Designing a minibinder for a DUF6129 protein

The target is a bacterial DUF6129 domain-containing protein.

Target sequence: MITTNQVNAIAAEIEALGVDESTISVLRQQYQSIHFTYCMDDDLPNNTPVIEHKDFNLYLVDGREHCLCLTNDYEAATGIVVAEVIAD

Starting binder: SEKELLAKKKSADRKYIALMKAHKKARQAIKKMSKKDALKVVEAMRKASEAVKKEVREVVRLTGEPEFPTMLMLIDIAFGNLVKEYNKLN

All structures and outcomes here are computed predictions, not measurements, and real binding may differ.

1. Is binding lost with Arg27→Glu, which removes the binder's salt bridges from this position to target Asp42 and Asp43? No, predicted binding is gained, and this mutant becomes the parent sequence. Glu27 sits near the like-charged target Asp43, so its own contacts don't explain the gain. A new salt bridge from binder Asp13 to target Arg28 may contribute.

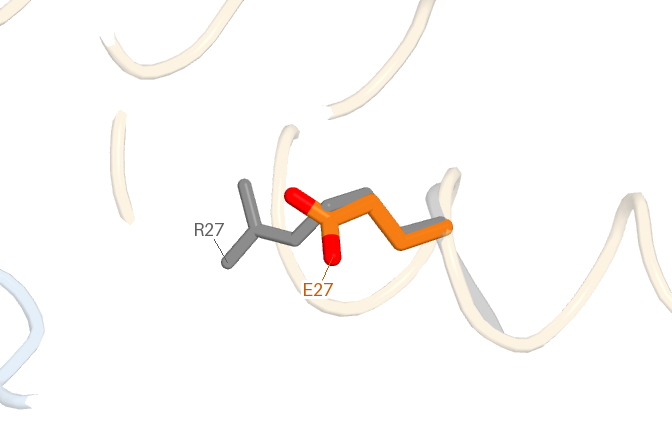
Arg27→Glu, old side chain gray and new orange, with no target residue (otherwise blue) near enough to draw. Dashes in these pictures mark polar contacts in a single prediction; only those that persist from model to model count as bonds in the text.

2. Binder Lys10 only grazes the target, Lys21 contacts target Val19, Met40 and Glu84, and binder Glu67 bonds to target Arg28 and His35. Would Lys10→Leu + Lys21→Ala + Glu67→Asn be considered affinity-maturing? No, it sharply erodes predicted affinity. The binder sits differently and none of the new residues holds a contact, plausibly because two salt bridges are gone.

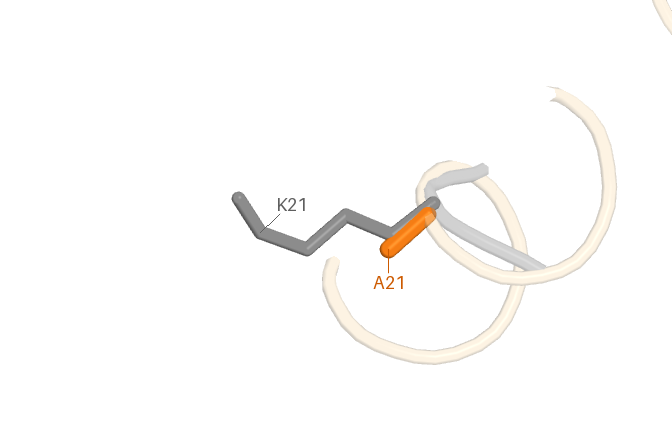
Lys21→Ala, with no target residue near enough to draw.

3. Would Lys21→Ile + Glu67→Asp, replacing the partners of target Glu84 and Arg28, tighten or loosen the grip? Loosen it greatly, in the model. The binder shifts, and its Asp67 still pairs with target Arg28, but Ile21 only brushes target Met40. Losing the lysine's polar bonds may be the larger cost.

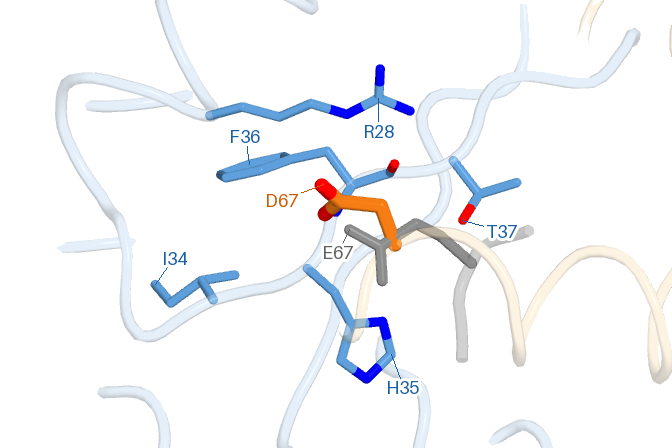
Glu67→Asp beside target Arg28, His35, Phe36 and Thr37.

4. Binder Lys24 lies against target Met40 and pairs with Asp42, while binder Leu74 touches target Cys39. Should I worry that Lys24→Met + Leu74→Ile might wreck binding? Yes, it is predicted to worsen badly. Ile74 keeps its contact and Met24 meets target Met40 and Ile86, suggesting that nonpolar contact does not replace the salt bridge, though neither edit is tested alone.

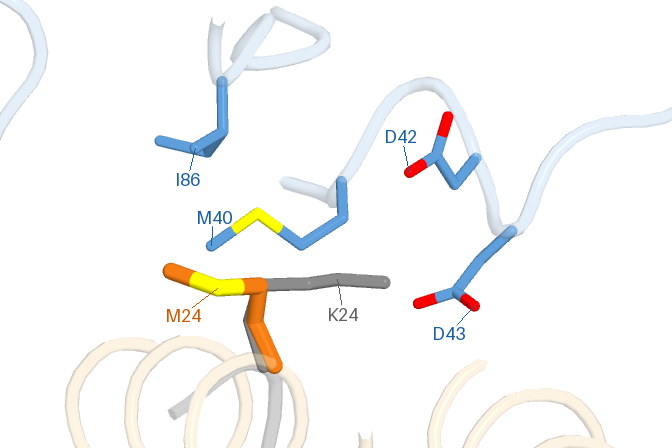
Lys24→Met beside target Met40, Asp42, Asp43 and Ile86.

5. Binder Tyr16 rests on target Tyr38 and hydrogen-bonds to its backbone. Does Tyr16→Arg + Lys24→His + Glu67→Asp, which also replaces two salt-bridging residues, improve on the parent sequence? No, predicted binding declines. Arg16 keeps only the hydrogen bond, while His24 and Asp67 touch target Met40 and His35 without salt bridges, a likely cost.

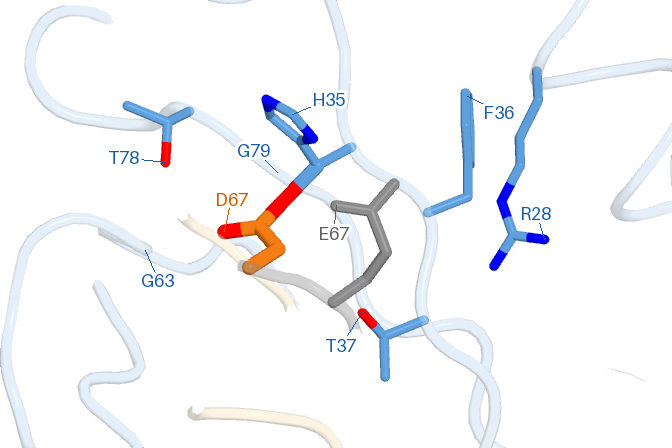
Glu67→Asp near target Arg28, His35 and Thr37.

6. Is binding lost with Arg14→Asn + Lys21→Met + Met73→Leu, whose old side chains contact target Glu21, Glu84 and Leu68, respectively? Yes, computed binding declines steeply. In the shifted complex, Leu73 reaches target Leu68, Cys69 and Leu70, but binder Asn14 and Met21 make little contact, which probably weakens the first helix's hold.

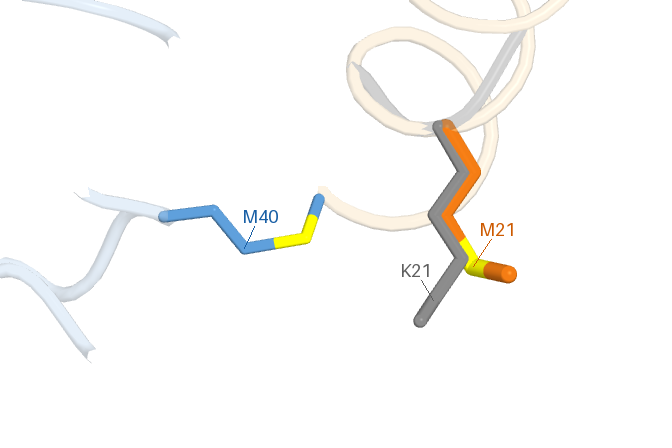
Lys21→Met beside target Met40.

7. Binder Ile17 nestles among target Glu21, Ile24 and Tyr38, and binder Thr70 touches target Leu68. Would Ile17→Met + Thr70→Glu mature affinity? No, it erodes modelled affinity. The binder docks differently, with Met17 disengaged and Glu70 bonding to target Arg28 and Tyr38 but lying near Glu21. Lost packing and charge repulsion may outweigh the new bonds.

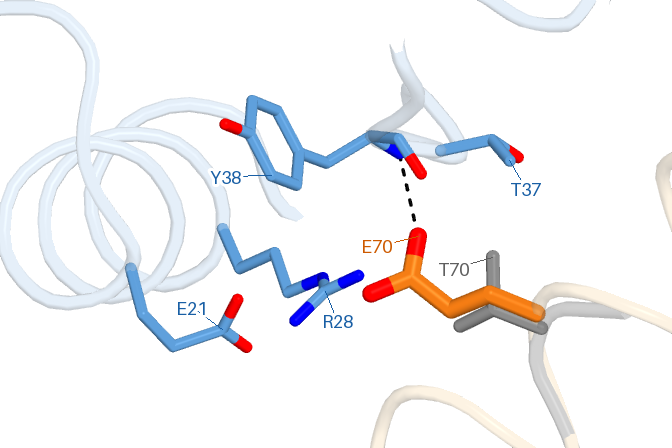
Thr70→Glu beside target Glu21, Arg28, Thr37 and Tyr38.

8. Would Tyr16→Phe + Thr70→Pro, at positions touching target Tyr38 and Leu68, tighten or loosen the grip? Loosen it considerably, by prediction. The binder shifts and both new residues merely skim the target. Phenylalanine lacks the hydrogen-bonding hydroxyl, and proline may distort the binder's third helix.

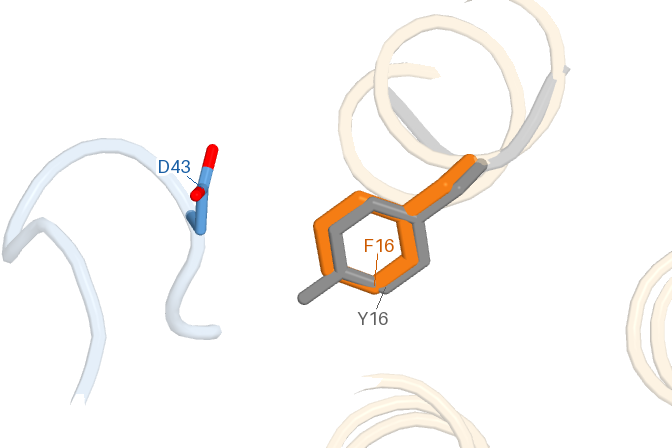
Tyr16→Phe beside target Asp43.

9. Binder Asp13 and Glu67 both pair with target Arg28, while binder Pro69 has no stable contact. Should I worry about Asp13→Glu + Glu67→Gln + Pro69→Lys? No, it is expected to enhance binding, and it becomes the parent sequence. The binder shifts, its Gln67 and Lys69 making only faint contact. Glu13 keeps the salt bridge without crowding target Glu21, which may help, though no edit is isolated.

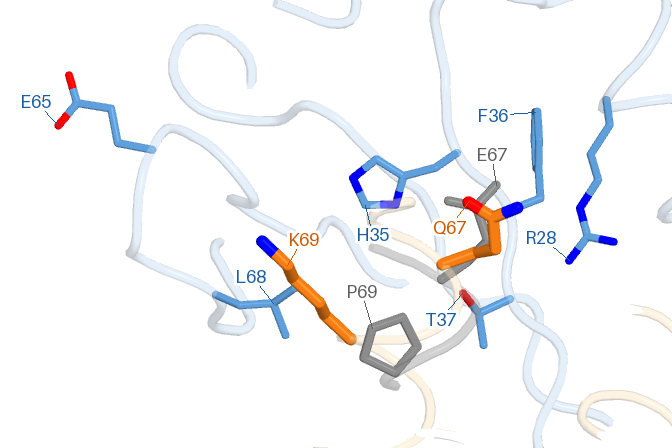
Glu67→Gln + Pro69→Lys near target Arg28, His35, Glu65 and Leu68.

10. Compared with the parent sequence, where Pro66 leans on target His35, does Pro66→Gly improve binding? No, predicted binding is on a par, so proline stays. Glycine hardly reaches the histidine, suggesting that this contact matters little.

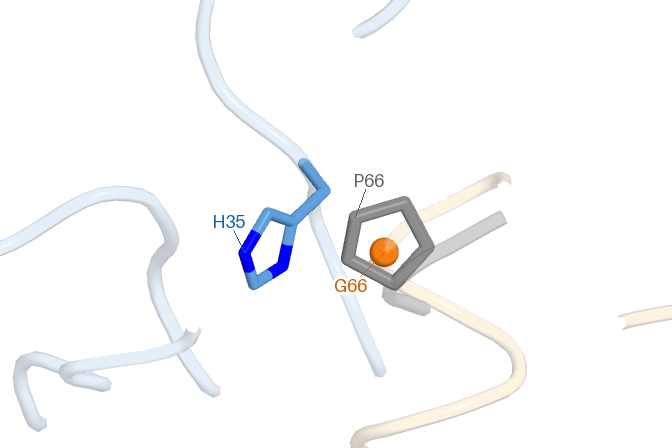
Pro66→Gly beside target His35.

11. Is binding lost with Pro66→Ser + Met73→Ile, where the proline touches target His35 and the methionine spans target Leu68, Cys69 and Leu70? Yes, predicted binding falls sharply. The binder shifts, Ser66 grazes the histidine, and Ile73 meets only target Cys67. A shorter, branched side chain may fit this patch less well than flexible methionine.

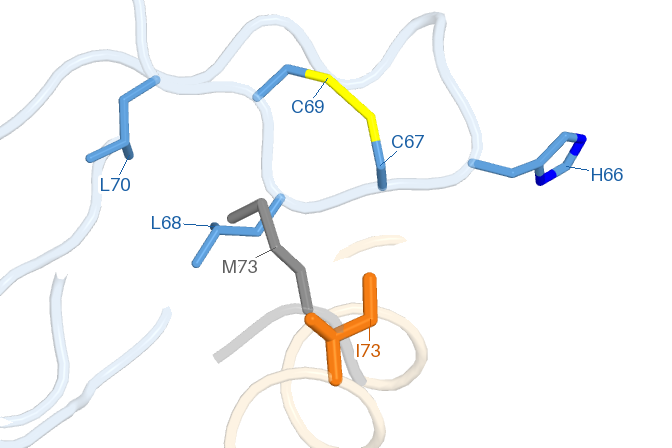
Met73→Ile beside target His66 through Leu70.

12. Binder Pro66 contacts target His35, and binder Ala78 just brushes target Asp42. Would Pro66→Ser + Ala78→Asp count as affinity-maturing? No, it severely erodes predicted affinity. No reliable bound arrangement emerges, so repulsion between the new aspartate and the target's acidic loop is only a guess.

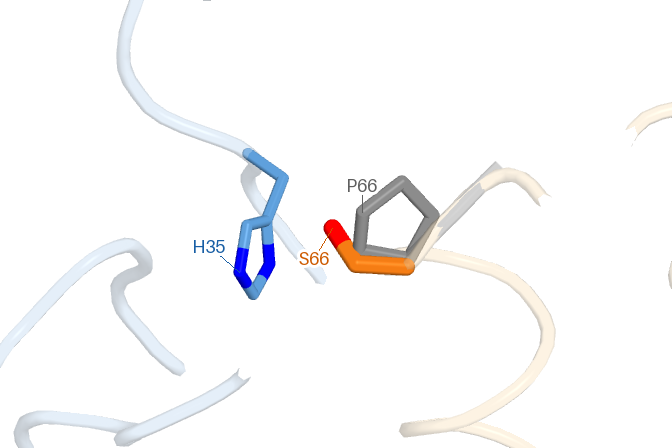
Pro66→Ser, laid onto the earlier pose, beside target His35.

13. Binder Lys10 has no lasting contact, while Tyr16 engages target Thr37 and the Tyr38 backbone. Would Lys10→Arg + Tyr16→Asn tighten or loosen the grip? Tighten it, the model predicts, and this mutant becomes the parent sequence. Asn16 makes little contact, but as the binder shifts, Arg10 pairs with target Glu21 and touches Ser25. Binder Glu13 and Arg14 also settle against that glutamate, which may more than repay the tyrosine's loss.

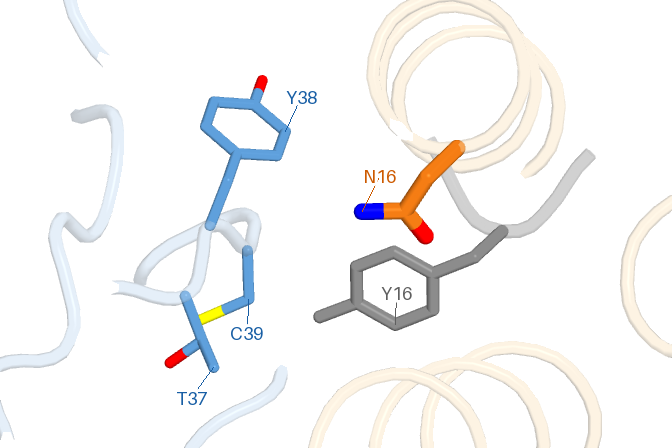
Tyr16→Asn beside target Thr37, Tyr38 and Cys39.

14. Binder Asn16 skims target Tyr38, Ile30 has no steady partner, and Pro66 meets target His35. Should I fear for binding with Asn16→Tyr + Ile30→Val + Pro66→Gly? Yes, it is predicted to worsen. Tyr16 regains its contacts, while Val30 and Gly66 offer little. The binder shifts and its Arg10 loses target Glu21 and Ser25, so the tyrosine and arginine may favor different placements.

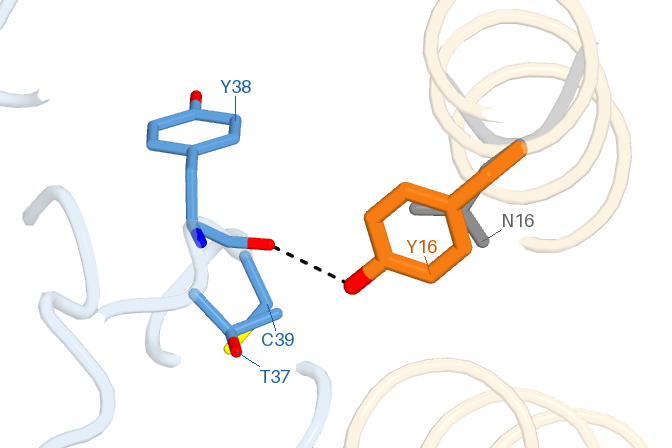
Asn16→Tyr beside target Thr37, Tyr38 and Cys39.

15. Binder Lys24 now contacts target Met40 and Asp43, and binder Met73 lies on target Cys67 and Leu68. Could you tell me whether Lys24→Asn + Met73→Trp improves on the parent sequence? No, computed binding declines greatly. The binder cannot be placed with confidence; lost charge and excess bulk are both possible causes.

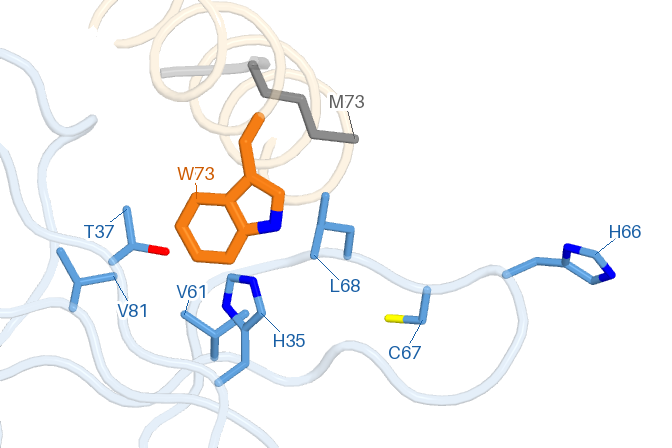
Met73→Trp near target His35, Thr37, Cys67 and Leu68.

16. Is binding lost with Gln67→His, where the glutamine lies against target Arg28 and His35 and hydrogen-bonds to the Phe36 backbone? Yes, predicted binding declines. His67 touches target His35 and bonds to Arg28, but the backbone bond disappears, as does binder Phe68's contact with that arginine. Those losses probably explain the decline.

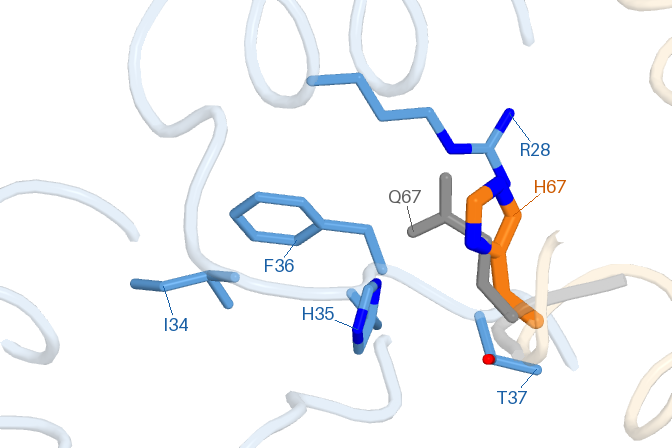
Gln67→His beside target Arg28, His35 and Phe36.

The best design is mutant 13, predicted to bind far better than the start. It carries Lys10→Arg + Asp13→Glu + Tyr16→Asn + Arg27→Glu + Glu67→Gln + Pro69→Lys.

Final binder: SEKELLAKKRSAERKNIALMKAHKKAEQAIKKMSKKDALKVVEAMRKASEAVKKEVREVVRLTGEPQFKTMLMLIDIAFGNLVKEYNKLN

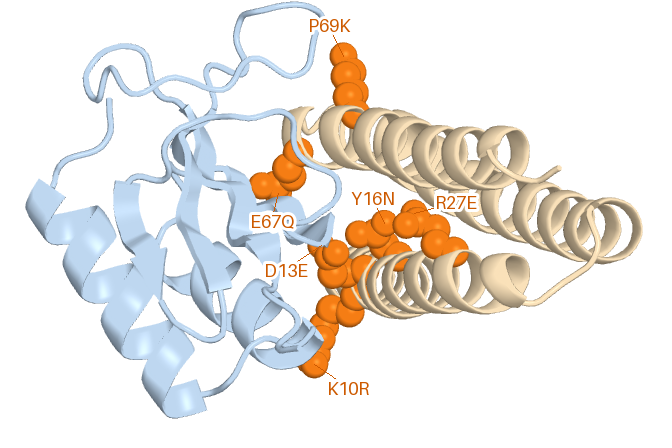
The final complex, target pale blue and binder pale orange, with changed side chains as orange spheres.

On the binder's first helix, the predictions favor long charged side chains: Arg10 and Arg14 for target Glu21, Glu13 for target Arg28, and Lys24 for the target's acidic Asp42–Asp43 loop. Between them, nonpolar Ile17 and Met20 cover target Tyr38. On the third helix, they favor Gln67 bonding to the target's strand backbone, Thr70 against target Thr37, and flexible Met73 by target Leu68.

They disfavor histidine at binder position 67 and, on the evidence of combined edits only, aspartate at 78 or replacing binder Lys21, Lys24, Thr70 or Met73. Not every attractive contact needs keeping, since the best design does without both Arg27 and Tyr16.